Scientist: The target is a MATH domain-containing protein from Lotus japonicus.

Target sequence: MSFQMEDNSIHGWSVSQCTSKDFKAGVTCSVQRPNQLWHVTVKEFQCGDNVYCGVVLDVIQPATELQSFRTMVSLINKIDVNKTIRIDQFVKYAHGSVRFSVPRLLLLKDLLDPSSGFLMDDTIYFEASVPFVASPYHF

Starting minibinder: EYYNVLELNVGPEEDDDFPKLVLEAENTFYYGDNKIPIYIEIILERDGDDWDIDVDARDEDGKELEVEVEKEGNEFEIEIPLDDVFKKQ

Predicted starting complex, target first:
Amino acid sequence: MSFQMEDNSIHGWSVSQCTSKDFKAGVTCSVQRPNQLWHVTVKEFQCGDNVYCGVVLDVIQPATELQSFRTMVSLINKIDVNKTIRIDQFVKYAHGSVRFSVPRLLLLKDLLDPSSGFLMDDTIYFEASVPFVASPYHF
Amino acid sequence: EYYNVLELNVGPEEDDDFPKLVLEAENTFYYGDNKIPIYIEIILERDGDDWDIDVDARDEDGKELEVEVEKEGNEFEIEIPLDDVFKKQ
């Protein structure tokens, strides 16, 4: 068996936009791969008296052998790229389905502040990439 | 201090025959000039009709992070509070 490492962003997706209203209901984007189904959800989370923006990644796969995978989710700042919030997740091994959540990424009021750079023309921009990342050539 | 938890849900399927399930992960958070890696290892081992879990979470210095685990049937909900990792200075 041989590996070839690929930066395979064509198997990822990006949600280019959603309105603040759509964000309240949650925005889910799905990526179908041969043996995996990926859901990336961006939505509101209520925690006590505060409302937050959060991200959920669901990886649905059979409880069989799985190699590694990498995913990235970015909350894009349209005014200042250095304020873009990115979560880079590399999983070396996983058996079966897994859910990763960051339920309190930032306060909703900070996300929706027009001066923040995350909201532009009532639009929030997210990008998600689910590239295939095989182990390097040596094991 | 308000976006500082990583939650994971893992668990074997009812029909899983594996004696042991392993997840190793590295989560890195980027914002501004900050790069904050979190290293996670989860081991589920079958013990009769039940499952035992061991979770190790560490920051970039190798310091152990606190982990909260709840079991519901065959599923484990793992919470890793990140407040000490996400410093605002």

Colleague: All structures and binding effects here are computed rather than measured, so they may be mistaken.

Scientist: What do the binder mutations E24->R and N27->R do to the interaction?

Colleague: They are predicted to loosen it. In the binder's second strand, E24 forms a salt bridge with target K92, and N27 hydrogen-bonds to target Q89. The mutant has no reliable placement, so its contacts are unknown. Arginine could repel K92, but I can't separate the two mutations. The starting design remains the baseline.

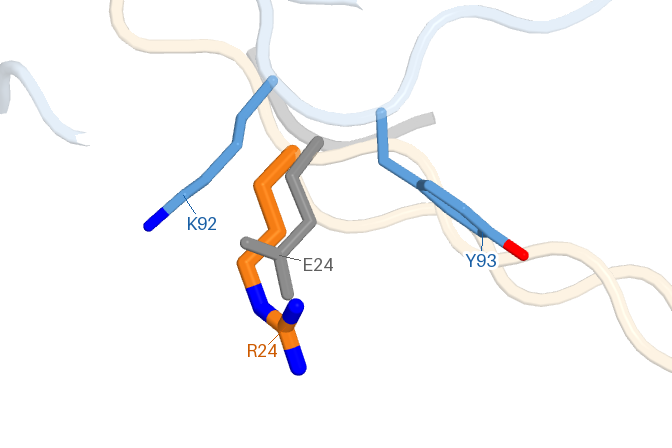
Binder mutation E24->R near target K92 and Y93, with the old side chain gray, the new one orange and target residues blue. Dashes in these pictures mark polar contacts in a single prediction; the text follows the consensus of the predictions, so the two can differ.

Scientist: Does Y3->T outperform the baseline at binding?

Colleague: Yes, in the prediction, and it becomes the baseline. The loop tyrosine rests on target L105 and L106, whereas threonine hydrogen-bonds to target R104, including through its backbone. Elsewhere, binder E13 meets target A63, and binder N27 loses its bond to Q89. A small polar residue may suit this spot better than a bulky ring.

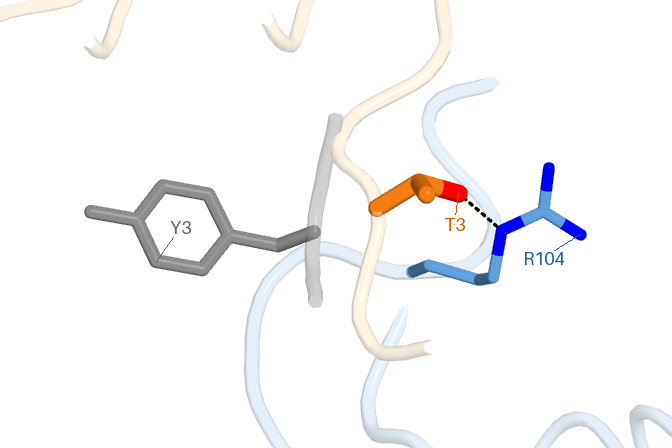
Y3->T beside target R104, with the old binder overlaid on the new pose.

Scientist: Is L21->N with N27->V a downgrade?

Colleague: No, a predicted upgrade, and both carry forward. In the second strand, asparagine 21 keeps leucine's contact with target H95 and adds a hydrogen bond to its backbone. Valine 27 settles against target Q89 and F100, which asparagine only grazed, though binder A25 loses target V91. Valine favors strands and suits an aromatic neighbor, but either mutation could account for the gain.

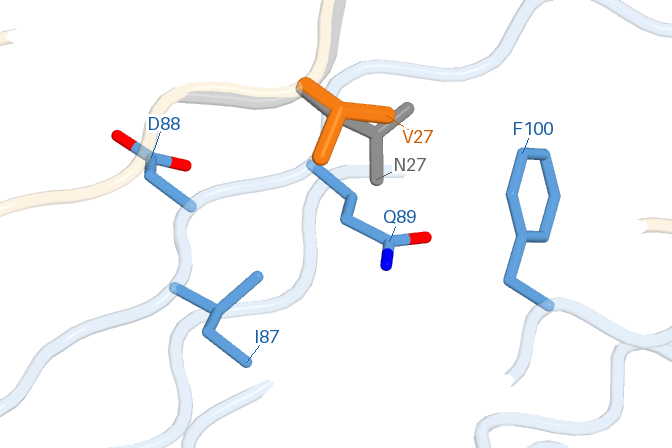
N27->V among target I87, D88, Q89 and F100.

Scientist: How do T3->D and N9->V affect the interaction?

Colleague: It is predicted to hold, so the baseline stays. Aspartate gives up threonine's backbone hydrogen bond and just brushes target R104. In the first strand, valine 9 keeps the backbone pairing with target R99 and also leans against it. Perhaps the earlier gain at position 3 owes more to removing tyrosine than to that bond.

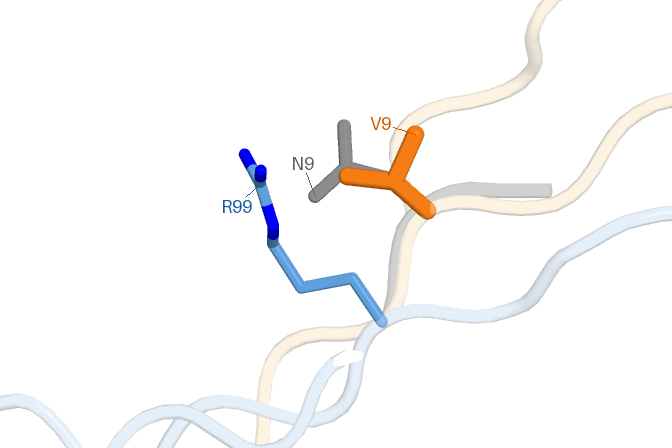
N9->V next to target R99.

Scientist: Does N9->V alone beat the baseline?

Colleague: No, they are expected to perform alike, and N9 stays. Both residues pair with target R99 through main-chain atoms, which probably explains why the side chain matters little. This suggests T3->D is roughly neutral too.

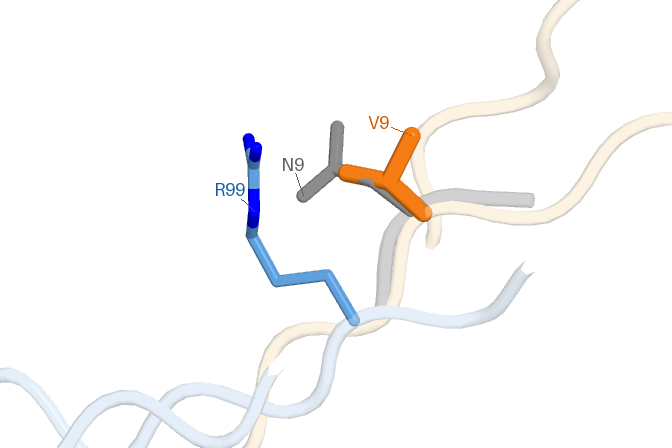
N9->V alone, with target R99.

Scientist: Should V10->N, G11->H and E13->S together count as a downgrade?

Colleague: Yes, a predicted downgrade, so we keep the baseline. Valine 10, in the first strand, lies against target V98, while asparagine only skims it and S97. Position 11 stays marginal, and serine 13 loses the loop's contact with target G96. Binder T3 gains contact with target R104. Losing the nonpolar valine pairing may hurt, though no mutation is isolated.

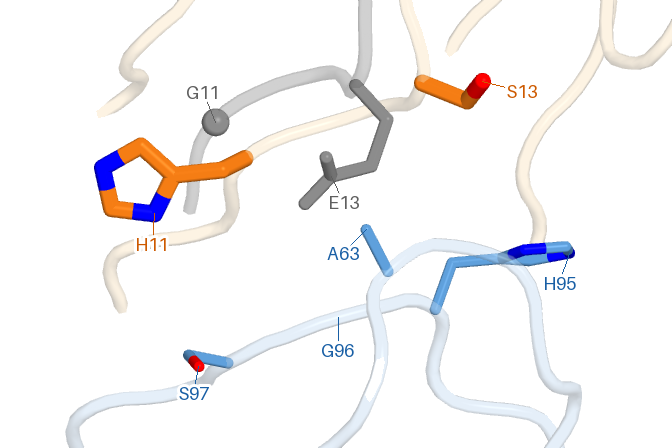
G11->H and E13->S near target A63, H95, G96 and S97.

Scientist: What happens with E24->D and G32->P?

Colleague: The modelled interaction loosens greatly, and neither is kept. Binder E24 and G32 make backbone hydrogen bonds to target K92 and N82. The mutant sits in a different pose, with D24 against target P103 and salt-bridged to R104, and P32 glancing off H95. Proline lacks an amide hydrogen and restricts the backbone, so it may disrupt the pairing, but aspartate is also a poor strand former.

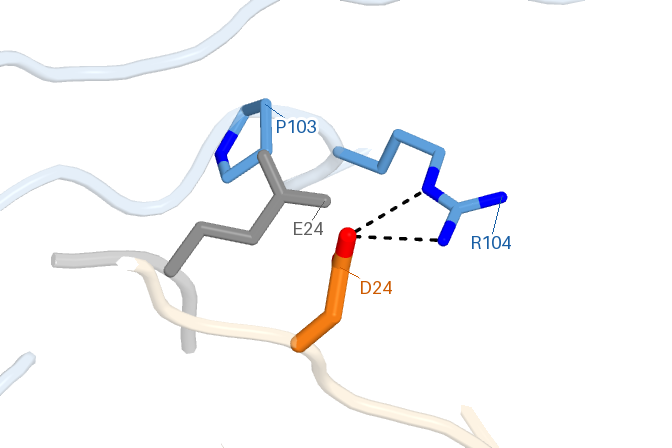
E24->D with target P103 and R104, the old binder overlaid on the new pose.

Scientist: Does the mutant with Y2->P, L8->I and F18->I bind better than the baseline?

Colleague: Yes, it is predicted to, and it becomes the baseline. Proline 2 drops a faint contact with target R104. Isoleucine 8 meets target F100 as leucine did, and isoleucine 18, in a loop, replaces phenylalanine against target H95. Binder N21 gains a hydrogen bond to target Y93, and binder L23 reaches F100. The mutated residues' own contacts explain little, so the benefit may be indirect, perhaps from isoleucine steadying the first strand.

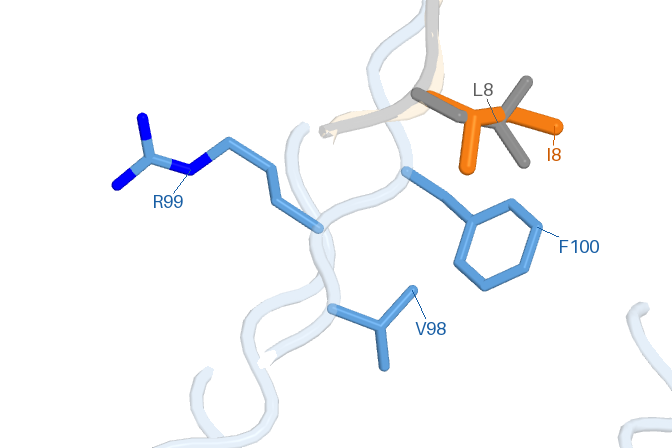
L8->I beside target V98, R99 and F100.

Scientist: Is N9->V with G11->P a step down?

Colleague: No, essentially a lateral move in the prediction, and the baseline stands. Valine retains the backbone bond to target R99 and adds side-chain contact. Proline 11 brushes target Y93 and S97, hardly more than glycine did, while binder V10 loses target V98. That contact is apparently dispensable here, or its loss is offset.

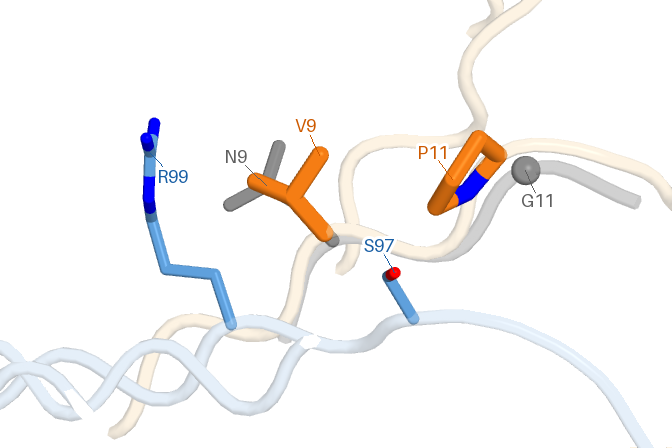
N9->V and G11->P near target S97 and R99.

Scientist: What do V5->H, L6->F and L23->F do to binding?

Colleague: They are predicted to weaken it sharply, so none is kept. In the first strand, histidine 5 retains target P103 and hydrogen-bonds to R104, while phenylalanine 6 presses on F100 and V102, which leucine only grazed. But L23 spans target V91, Y93, V98 and F100, and phenylalanine keeps just V91 and F100. Binder N21 also loses Y93, and binder A25 loses F100. The added rings may crowd this hydrophobic patch.

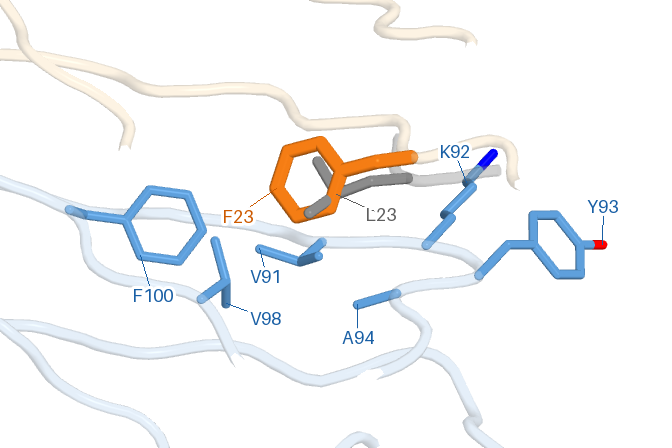
L23->F among target V91, K92, Y93, A94, V98 and F100.

Scientist: Does V10->K with V22->L outperform the baseline?

Colleague: No, it is expected to underperform and is dropped. Lysine 10 keeps target V98 and bonds to the H95 backbone. Position 22, previously marginal, now pairs with H95, and binder E24 gains a salt bridge to target K92 and a backbone bond to Y93. However, binder N21 loses its H95 bond, and binder L23 loses V91 and Y93. The second strand seems to rearrange, and its new bonds evidently don't compensate.

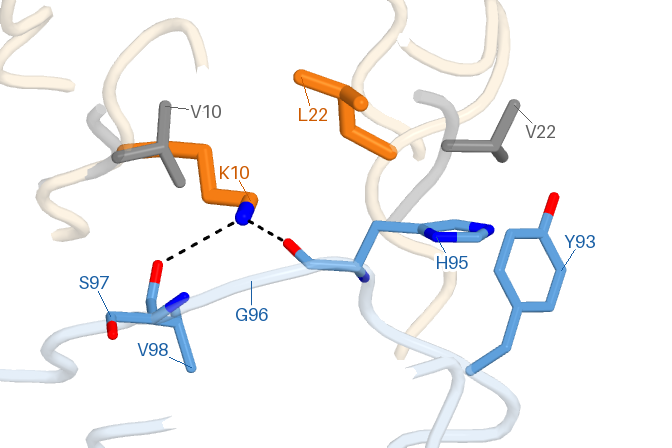
V10->K and V22->L with target Y93, H95, G96, S97 and V98.

Scientist: Would you call P12->H with V22->W a downgrade?

Colleague: Yes, a large predicted one, so the baseline stays. Loop residue P12 has no lasting target contact, and V22 only skims target K92 and Y93. The mutant docks differently, with tryptophan on target R104 and histidine brushing I85 and R86. The old contacts don't explain this, though both larger replacements for V22 appear in poorer mutants.

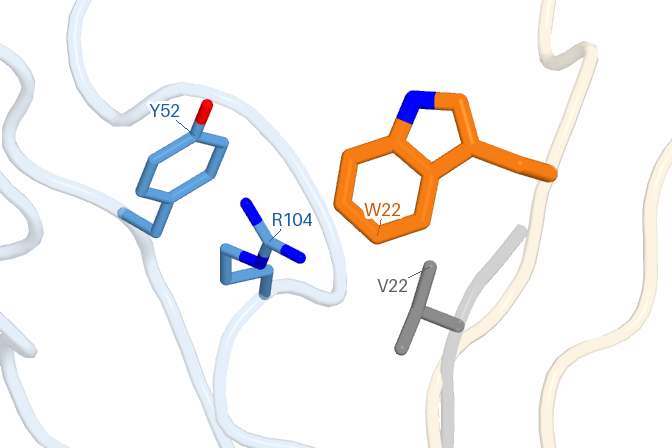
V22->W near target Y52 and R104, with the old binder overlaid on the new pose.

Scientist: What does N9->V alone do on the current baseline?

Colleague: Nothing notable: the predicted interaction holds, and N9 remains. The backbone bond to target R99 persists with either residue, again suggesting that the main chain does the work.

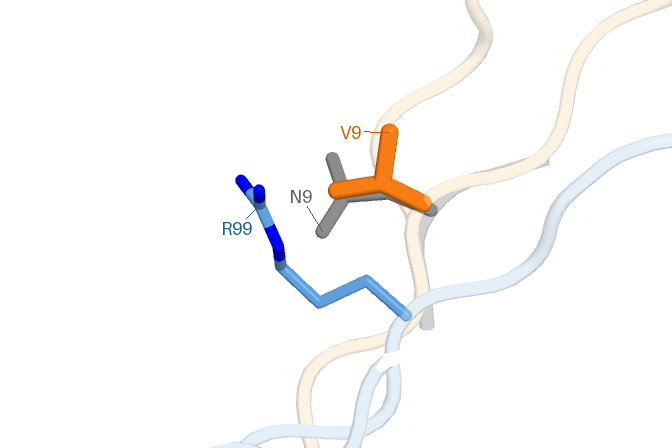
The single mutation N9->V beside target R99.

Scientist: Do L6->Q and E7->D improve on the baseline?

Colleague: No, they fall far below it in the prediction and are dropped. Glutamine 6 replaces light contact around target F100 with a hydrogen bond to the S101 backbone. Aspartate 7 keeps its pairing with S101 and contact with P103. Binder V5 and E13 pick up target R104 and S97, but binder T3 loses its R104 bond and binder N21 loses Y93. Removing a hydrophobic residue and adding aspartate may unsettle the first strand.

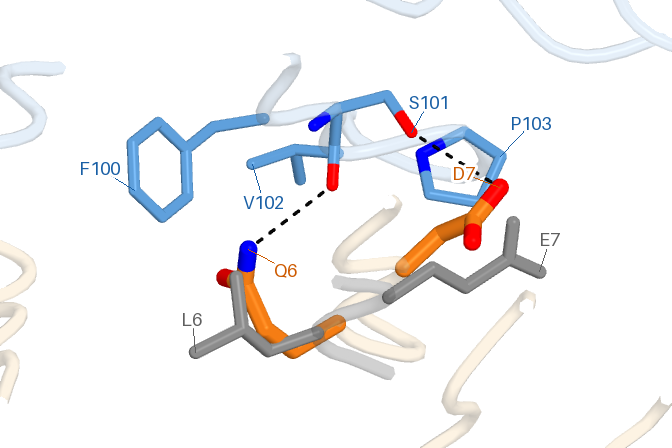
L6->Q and E7->D along target F100, S101, V102 and P103.

Scientist: Is E13->K with L23->K a downgrade?

Colleague: Yes, a severe one as modelled, and the baseline is unchanged. The pose shifts, and lysine 23 leaves the hydrophobic patch for target F139. Residue 13 moves from target G96 to H95, while binder V10 loses V98 and binder N21 loses Y93. The cost of burying a charge is a plausible cause, though E13->K may contribute.

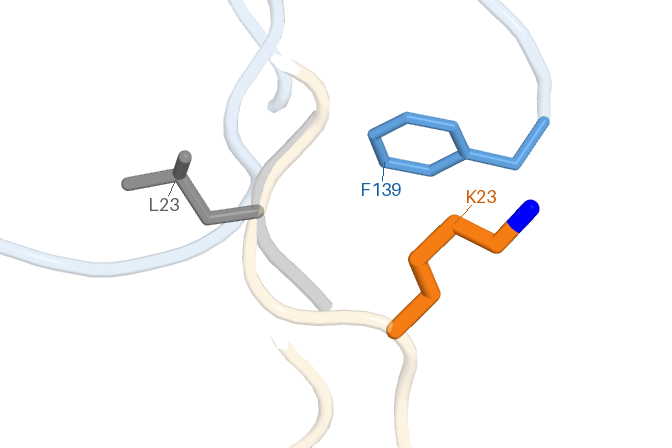
L23->K with target F139, the old binder overlaid on the new pose.

Scientist: How do N4->Q, I18->H and L23->V change the interaction?

Colleague: It is expected to hold, so the baseline stays. In the loops, glutamine 4 turns a faint contact into a hydrogen bond with the target R104 backbone, and histidine 18 keeps target H95 and hydrogen-bonds to it. The shorter valine 23 retains only target Y93, and binder N21 loses Y93 and its H95 bond. Gains may offset losses, or position 23 may tolerate a smaller aliphatic residue.

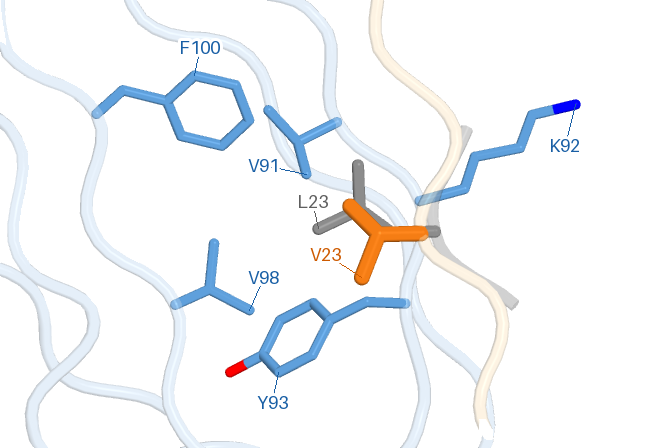
L23->V among target V91, K92, Y93, V98 and F100.

Scientist: Which design is best overall?

Colleague: The one carrying Y2->P, Y3->T, L8->I, F18->I, L21->N and N27->V. It is predicted to bind far better than the start, with a confidently modelled interface.

Final sequence: EPTNVLEINVGPEEDDDIPKNVLEAEVTFYYGDNKIPIYIEIILERDGDDWDIDVDARDEDGKELEVEVEKEGNEFEIEIPLDDVFKKQ

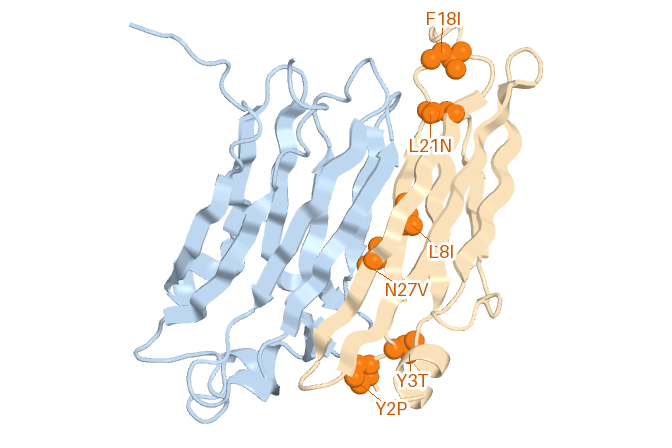
The final complex, with the target pale blue, the binder pale orange and side chains that differ from the start as orange spheres.

Scientist: What does this target want from a binder?

Colleague: The predictions favor two strands paired with the target's backbone. Binder E7 and N9 pair with target S101 and R99, while binder E24, E26, T28, Y30 and G32 pair with target K92, F90, D88, R86 and N82.

They also favor nonpolar side chains along those strands: binder L23 on target V91, Y93, V98 and F100, binder I8 and A25 on F100, V10 on V98, and F29 on I87 and V102. Small polar residues suit binder position 3, near target R104, and probably position 21, near Y93 and H95. Position 9 accepts asparagine or valine.

They disfavor mutants with lysine or phenylalanine at binder position 23, larger residues at 22, polar replacements at 10, aspartate at 7 or 24, arginine at 24 and 27, or proline at 32. Each came with other mutations, so individual blame is uncertain. New hydrogen bonds alone don't reliably improve predicted binding, especially when the existing fit is disturbed.